Biochemist: The target is small ribosomal subunit protein bS18: MEIKKTAKKACRFCEEKKDPSYKNYEELRQFMTERGKIIGRRQTGVCAKHQRMLSREIKRARQLALLPYLVA

The starting antibody Fv, with heavy and light chains, is: VH: QVQLVQSGAEVKKPGASVKVSCKAFGYTFTDSHIHWVRQAPGQGLEWVGWILIIVDLTNYAQKFQGRVTMTRDTSISTAYMELSRLRSDDTAVYYCARRSIAGGPNPILDYWGQGTMVTVSS VL: DIQMTQSPSSVSASVGDRVTIACRASQSIYNYLNWYQQRPGKAPQLLIYAASSLQSGVPSRFSGSGSGTDFTLTINSLQPEDFATYYCQQGFSQRVTFGGGTKLEIK

Predicted structure:
């Protein structure tokens, strides 16, 4: 039986040729858990560069009350 | 003591524009959002949009997209809402309201202005 | 956008009665629901935030409950000053929506 190769998730930001931005906070919300934790790149396929930018922009959005720190 | 004071009543003809002001007192104006909510006579509350004061970022209800502009002047702690191409069904009291500084991601509207009546009639 | 449905649209009750007002969201909003009171001719005032938390200065006869999609506002001993219209508002989305309102009339 051949070992099935699992397709690796592509980075959405690379494919769409855009960077994460706090101004698009609704898009950034998709990269957070229901409780408000930032989802790791293993689960989303976001590349290392964009993951650093995503994390920075989410934290900025939290400071501006656009995104939660933790949803109780 | 937090207070929001709005400009006076306006009477406009269809097709004109109106600009309502909302001056904030008693808190650091740049710490919060200002929301605009309207109420037609005898009707319920209808959200128009908000402006995040510190970075001049806005979010408008779809119904008003293309007709409303929200701005602010941080030097005088004043927010503005301009509604263009007015029609008779824009007749309403327009309120500004502050988003609670302590509310986190929940847009809790804890202080409201007194309202500005805008009447659109031929 | 998240639709908020309030019921009843009006209610008539006597001083001392217990009144319950319902609010339903078209999707889960967790506990991100706020309640406002509007007296005739006045601006709305915040009563309850985060479904069940009383705003400072609000009498304890007001209480809120619920989570997810179904929420209630309860007035346990209706007073003459509670004669007003009540609105729920979802705060889960940055695009705010209000319920249609419930007018409370004193018999």
């Amino acid at each position: 039986m051949e070992i099935k190769k699992t397709a690796k998730k592509a980075c959405r930001f690379c494919e769409e040729k855009k960077d994460p931005s706090y101004k698009n906070y609704e898009e950034l919300r998709q990269f957070m858990t229901e409780r408000g934790k930032i989802i790791g790149r293993r689960q989303t396929g976001v590349c290392a560069k964009h993951q650093r930018m995503l994390s920075r922009e989410i934290k900025r959005a939290r400071q501006l009350a656009l995104l939660p720190y933790l949803v109780a | 003591q937090v207070q929001l004071v709005q400009s006076g009543a306006e009477v406009k003809k269809p097709g004109a524009s109106v600009k309502v002001s909302c001056k904030a007192f008693g808190y650091t104006f740049t710490d919060s959002h200002i929301h605009w909510v309207r109420q037609a006579p005898g009707q319920g509350l209808e959200w128009v949009g908000w402006i995040l004061i510190i970075v001049d970022l806005t979010n408008y209800a779809q119904k008003f997209q293309g007709r409303v502009t929200m701005t602010r002047d941080t030097s005088i702690s004043t927010a503005y809402m301009e509604l263009s191409r007015l029609r008779s069904d824009d007749t309403a009291v327009y309120y500004c309201a502050r988003r609670s500084i302590a509310g986190g991601p929940n847009p809790i509207l804890d202080y409201w202005g007194q309202g500005t009546m805008v009447t659109v009639s031929s | 956008d998240i639709q908020m449905t309030q019921s009843p649209s009006s209610v008539s009750a006597s001083v001392g009665d217990r009144v319950t007002i319902a609010c339903r969201a078209s999707q889960s909003i967790y506990n991100y629901l706020n309640w406002y009171q509007q007296r005739p001719g006045k601006a709305p005032q915040l009563l309850i935030y985060a479904a069940s938390s009383l705003q400072s200065g609000v009498p304890s006869r007001f209480s809120g409950s619920g989570s997810g999609t179904d929420f209630t506002l309860t007035i346990n001993s209706l007073q003459p000053e509670d004669f007003a219209t009540y609105y729920c508002q979802q705060g889960f989305s940055q695009r705010v929506t209000f319920g249609g309102g419930t007018k409370l009339e004193i018999k």

Which site are we discussing?

Structural biologist: Numbering each chain sequentially, it includes target Tyr22, Lys23, Tyr25, Glu26, Glu34 and most of the stretch from Gln63 to Ala72, where a helix gives way to a loop. All structures and binding outcomes here are computed, not measured.

Biochemist: The first round combines heavy L52Y and light R95N. Is that at least as good as the start?

Structural biologist: No, it is predicted to fall short. Neither design can be placed reliably on the target, so contacts offer no explanation. The start stays.

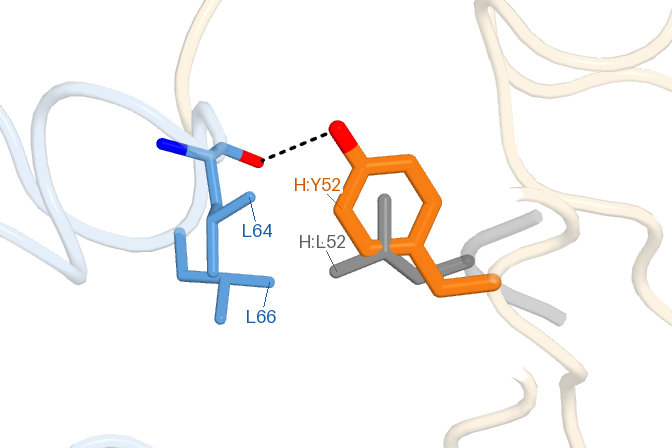
Heavy L52Y, with the old side chain gray, the new one orange, and target Leu64 and Leu66 blue. Each close-up shows one of several predicted models, with close polar atoms joined by dashes; only those that persist from model to model count as bonds in the text.

Biochemist: How would light Y30K change engagement with the target?

Structural biologist: Predicted engagement is about unchanged. The lysine, in CDR-L1, only grazes target Glu34 despite their opposite charges. It is not kept.

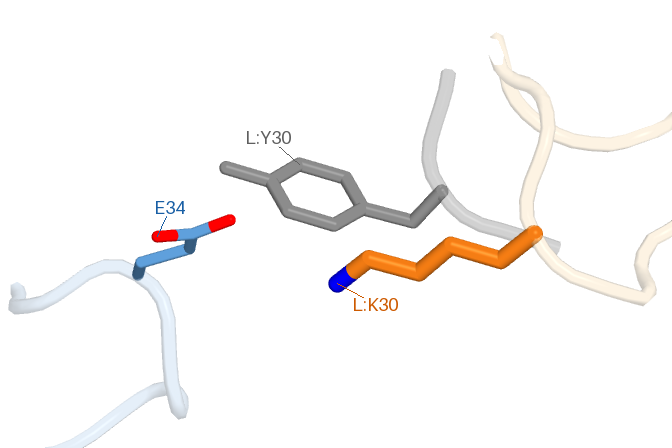
Light Y30K with target Glu34.

Biochemist: Which way does affinity move with heavy P105W?

Structural biologist: Upward, in the prediction, making this the best design so far. A defined binding pose appears, with this CDR-H3 tryptophan lying against target Leu66, Leu67, Pro68 and Val71 and hydrogen bonding to the Leu66 backbone. Covering that nonpolar stretch may help, as may freeing the loop from proline's constraints.

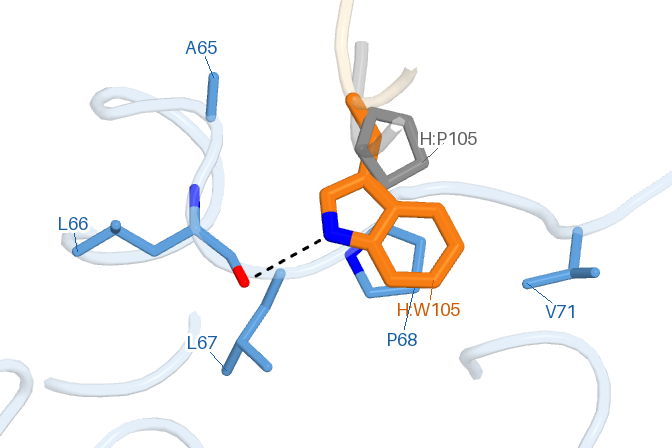
Heavy P105W with target Leu66, Leu67, Pro68 and Val71.

Biochemist: Does adding heavy V55Y clear that new bar?

Structural biologist: No, it falls short in the prediction. Val55, in CDR-H2, only brushes target Tyr22, yet with tyrosine the pose becomes uncertain. The ring may be too bulky here, and valine stays.

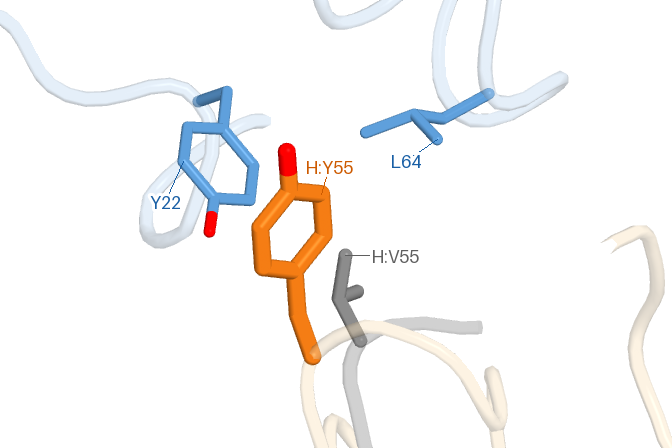
Heavy V55Y with target Tyr22 and Leu64.

Biochemist: What do heavy W105S and light R95P together do to engagement?

Structural biologist: They are predicted to weaken it greatly, and both are dropped. Heavy Trp105 covers the target's nonpolar loop and light Arg95 skims target Glu26, whereas the variant has no reliable pose. Either substitution could be responsible.

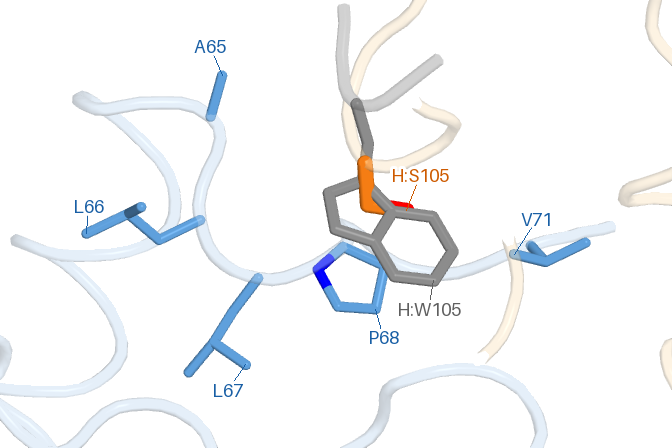
Heavy W105S with target Leu66, Leu67, Pro68 and Val71.

Biochemist: Where does affinity go with heavy W105N?

Structural biologist: Predicted affinity stays about level. Asparagine sits against target Pro68 and Tyr69 and hydrogen bonds to the Tyr69 backbone. Heavy His33 gains contact with target Ala65, while heavy Arg99 loses its bond to that residue's backbone and light Tyr30 leaves target Ala72. A large ring seems dispensable, though Trp105 is retained.

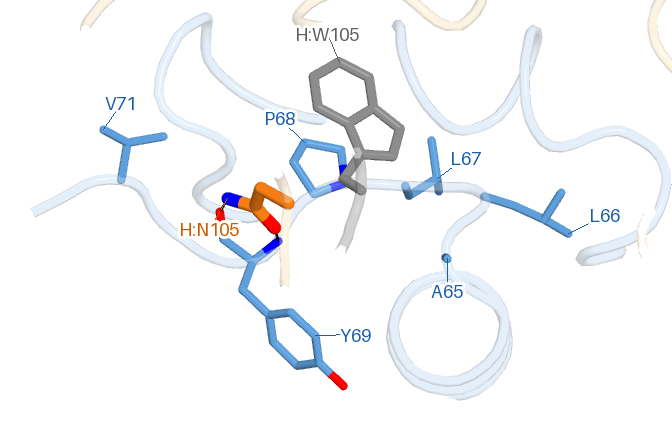
Heavy W105N with target Leu66, Pro68 and Tyr69.

Biochemist: Does heavy L52I match the best design so far?

Structural biologist: Yes, it is predicted to surpass it, and it is carried forward. Both isomers rest against target Leu64 and Leu66. Heavy Val55 now reaches target Leu64, and light Tyr30 trades its contact with target Ala72 for a hydrogen bond to Glu34. The gain may come from this resettling of the interface.

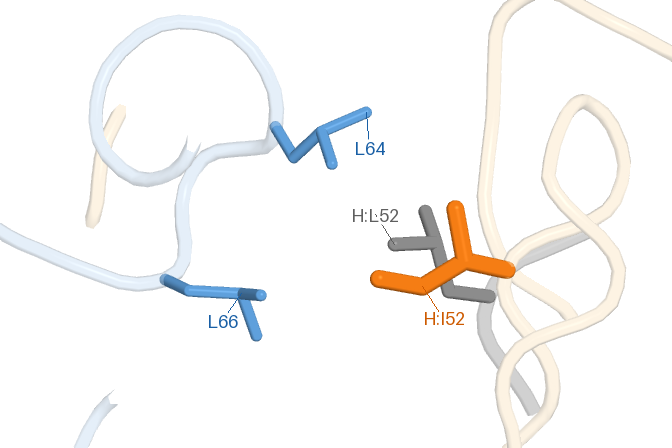
Heavy L52I with target Leu64 and Leu66.

Biochemist: How would heavy H33F with heavy I52L change engagement?

Structural biologist: They greatly strengthen predicted engagement, giving the new best design so far. In CDR-H1, histidine's hydrogen bond to the target Leu64 backbone gives way to phenylalanine packing against Ala65 and Leu66. Heavy Leu52 keeps the same partners, heavy Val55 shifts from target Leu64 to Tyr22, and heavy Leu57 gains target Tyr25 and Leu66.

Since I52L restores the original leucine, only Phe33 separates this design from the third round's. That points to phenylalanine, probably because a nonpolar ring suits this hydrophobic patch better than polar histidine.

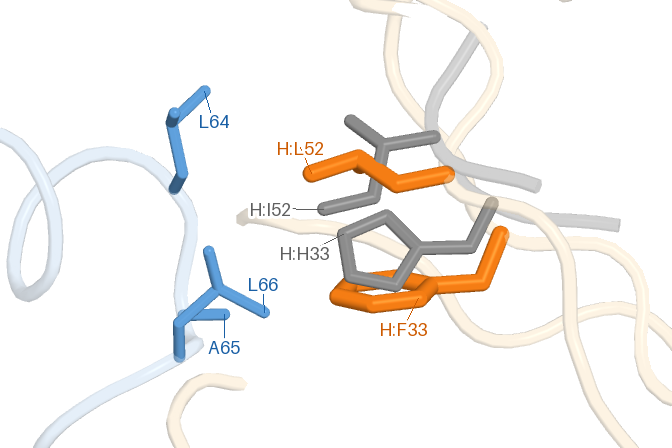
Heavy H33F and I52L with target Leu64, Ala65 and Leu66.

Biochemist: Which direction does affinity take with heavy L57Q?

Structural biologist: Downward, as modelled, so leucine stays. Leucine touches target Lys23, Tyr25 and Leu66, while glutamine keeps only Lys23, adding a hydrogen bond to its backbone. That apparently cannot repay the lost packing. Light Tyr32 also loses its hydrogen bond to the target Leu70 backbone.

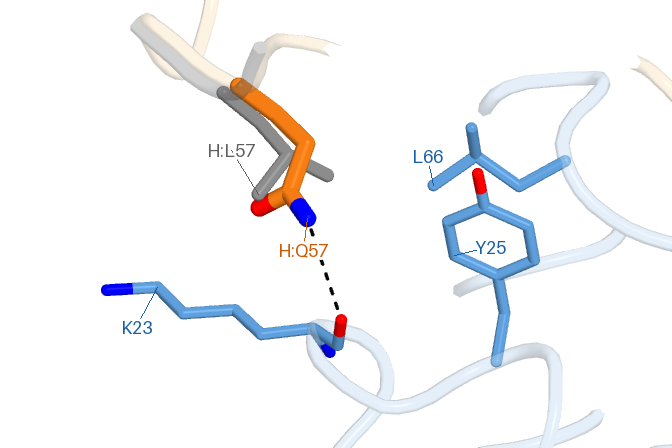
Heavy L57Q with target Lys23, Tyr25 and Leu66.

Biochemist: Does heavy W50Y with heavy W105L clear the bar?

Structural biologist: No, the pair is predicted to fall far short and is discarded. Heavy Trp50 lies against target Tyr25 and Leu66, whereas tyrosine offers just a hydrogen bond to Tyr25. At heavy 105, leucine keeps target Leu67 and Pro68 but swaps Val71 for Leu66. The light Tyr32 bond goes too. I suspect the lost Trp50 packing, but neither substitution is isolated.

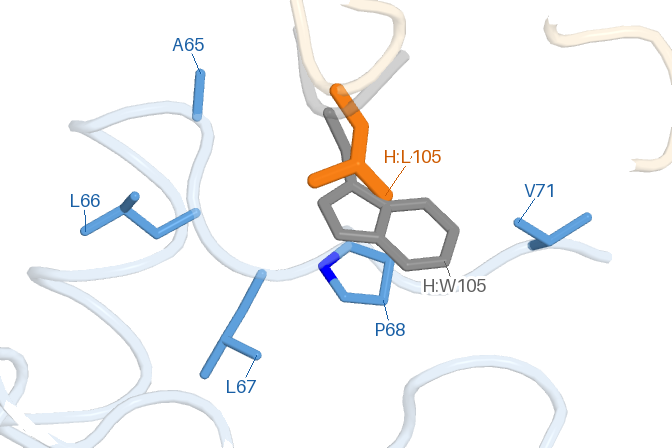
Heavy W105L with target Leu66, Leu67, Pro68 and Val71.

Biochemist: How does heavy V55M affect engagement?

Structural biologist: It weakens modelled engagement, so valine remains. Methionine keeps target Tyr22 and adds Leu64, but heavy Leu57 loses target Lys23 and light Tyr32 loses its bond. The longer side chain may nudge the interface out of position.

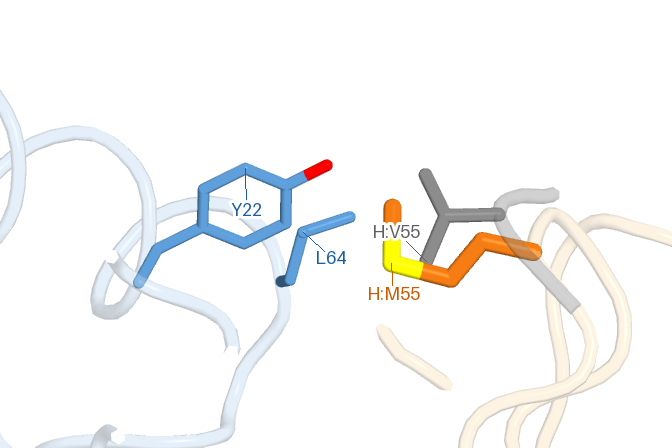
Heavy V55M with target Tyr22 and Leu64.

Biochemist: Which way does affinity move with heavy W105S alone?

Structural biologist: Essentially nowhere, by prediction, and Trp105 stays. Serine keeps target Pro68 but gives up Leu67 and Val71, and the light Tyr32 bond disappears, so those contacts seem expendable. This casts suspicion on light R95P in the fifth round, although that design also lacks heavy Phe33.

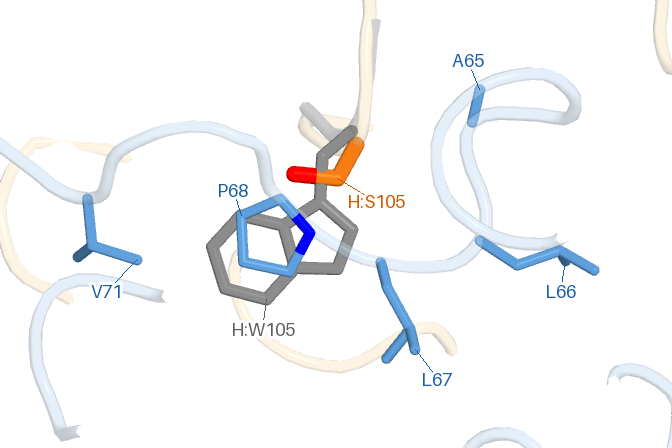
Heavy W105S with target Leu67, Pro68 and Val71.

Biochemist: Is light Q94P at least as good as the best design so far?

Structural biologist: Yes, it roughly matches it in the prediction, but is not adopted. This CDR-L3 position exchanges contact with target Tyr25 for contact with Glu26, apparently an even trade.

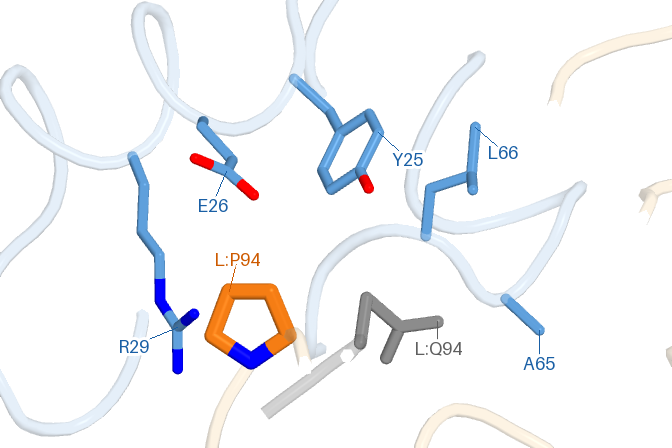
Light Q94P with target Tyr25 and Glu26.

Biochemist: How would heavy V55Y change engagement now that heavy Phe33 is present?

Structural biologist: It is again predicted to weaken it, and is dropped. Tyrosine reaches target Leu64 as well as valine's partner Tyr22, just as methionine does. Both fare worse despite touching more, which suggests limited room.

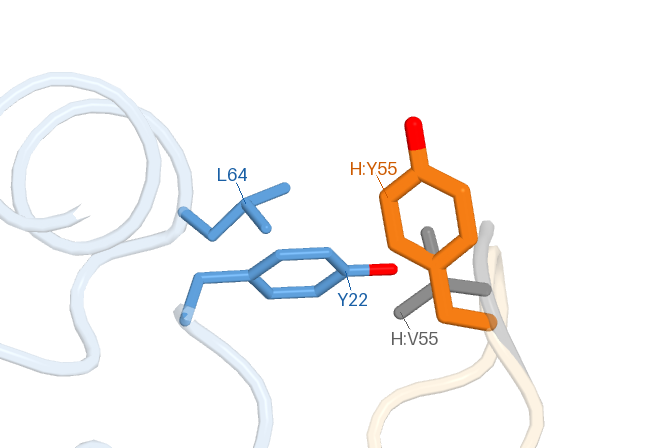
Heavy V55Y with target Tyr22 and Leu64.

Biochemist: Where does affinity go with heavy L57D plus heavy W105I?

Structural biologist: Sharply downward, as computed, so neither is kept. Aspartate hardly reaches leucine's partners, target Lys23, Tyr25 and Leu66. Isoleucine holds target Leu67 and Pro68 but loses Val71, and light Tyr30 and Tyr32 lose their bonds to target Glu34 and Leu70. Given the glutamine result and the tolerance at heavy 105, a charge in place of nonpolar Leu57 is the likelier cause, though this pair cannot prove it.

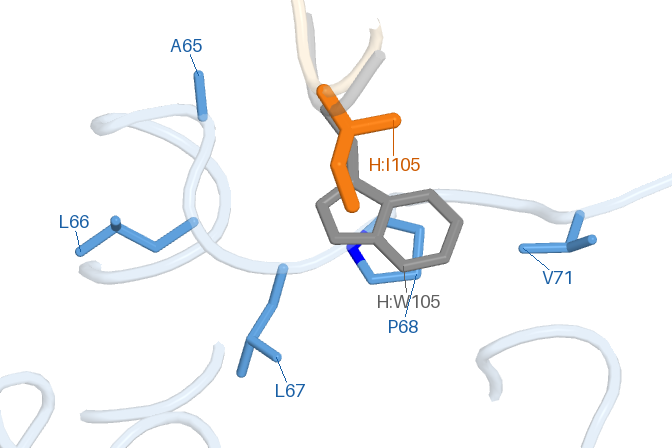
Heavy W105I with target Leu67, Pro68 and Val71.

Biochemist: Does light F92Y clear the bar?

Structural biologist: Yes, it is predicted to be about equal, though phenylalanine stays. Either ring only grazes target Val71. Heavy Trp105 gains contact with target Ala65, and light Tyr32 bonds to the target Ala72 backbone, without evident benefit.

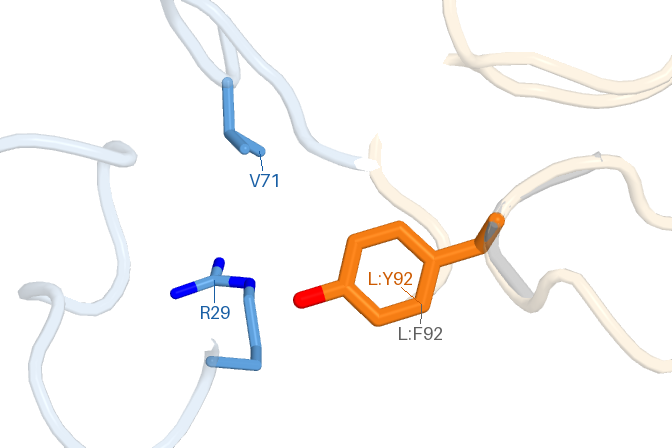
Light F92Y with target Arg29 and Val71.

Biochemist: Which design is best overall?

Structural biologist: The eighth round's, which carries heavy H33F and P105W and is predicted to bind far better than the start: VH: QVQLVQSGAEVKKPGASVKVSCKAFGYTFTDSFIHWVRQAPGQGLEWVGWILIIVDLTNYAQKFQGRVTMTRDTSISTAYMELSRLRSDDTAVYYCARRSIAGGWNPILDYWGQGTMVTVSS VL: DIQMTQSPSSVSASVGDRVTIACRASQSIYNYLNWYQQRPGKAPQLLIYAASSLQSGVPSRFSGSGSGTDFTLTINSLQPEDFATYYCQQGFSQRVTFGGGTKLEIK

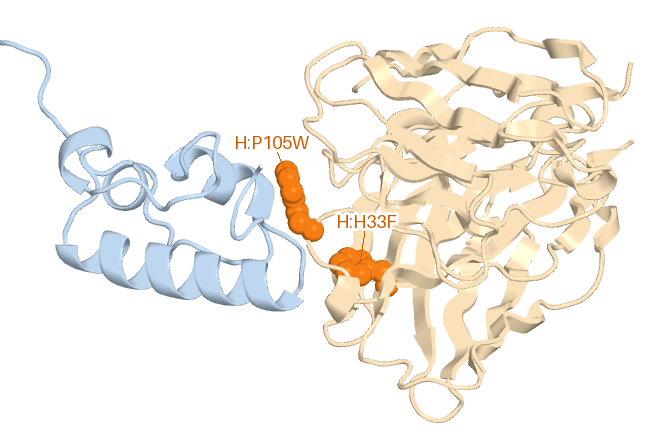
The final complex, with the target pale blue, the binder pale orange, and the side chains changed by heavy H33F and P105W as orange spheres.

Biochemist: So what does this target want from a binder?

Structural biologist: The predictions favor a nonpolar cluster around target Leu66, extending to Leu64, Ala65 and Tyr25. The heavy chain supplies it through aromatic Phe33 and Trp50 and aliphatic Leu52, Leu57 and Ile101, with compact Val55 beside target Tyr22. Hydrogen bonds surround it: heavy Asn59 to target Tyr25, heavy Arg99 to the target Ala65 backbone, and light Tyr30 to target Glu34.

At heavy 105, tryptophan improves on proline, but asparagine and serine do about as well as tryptophan, so removing proline may be what counts. The predictions argue against bulk at heavy 55 and polar side chains at heavy 57, and less certainly against replacing heavy Trp50 or putting proline at light 95.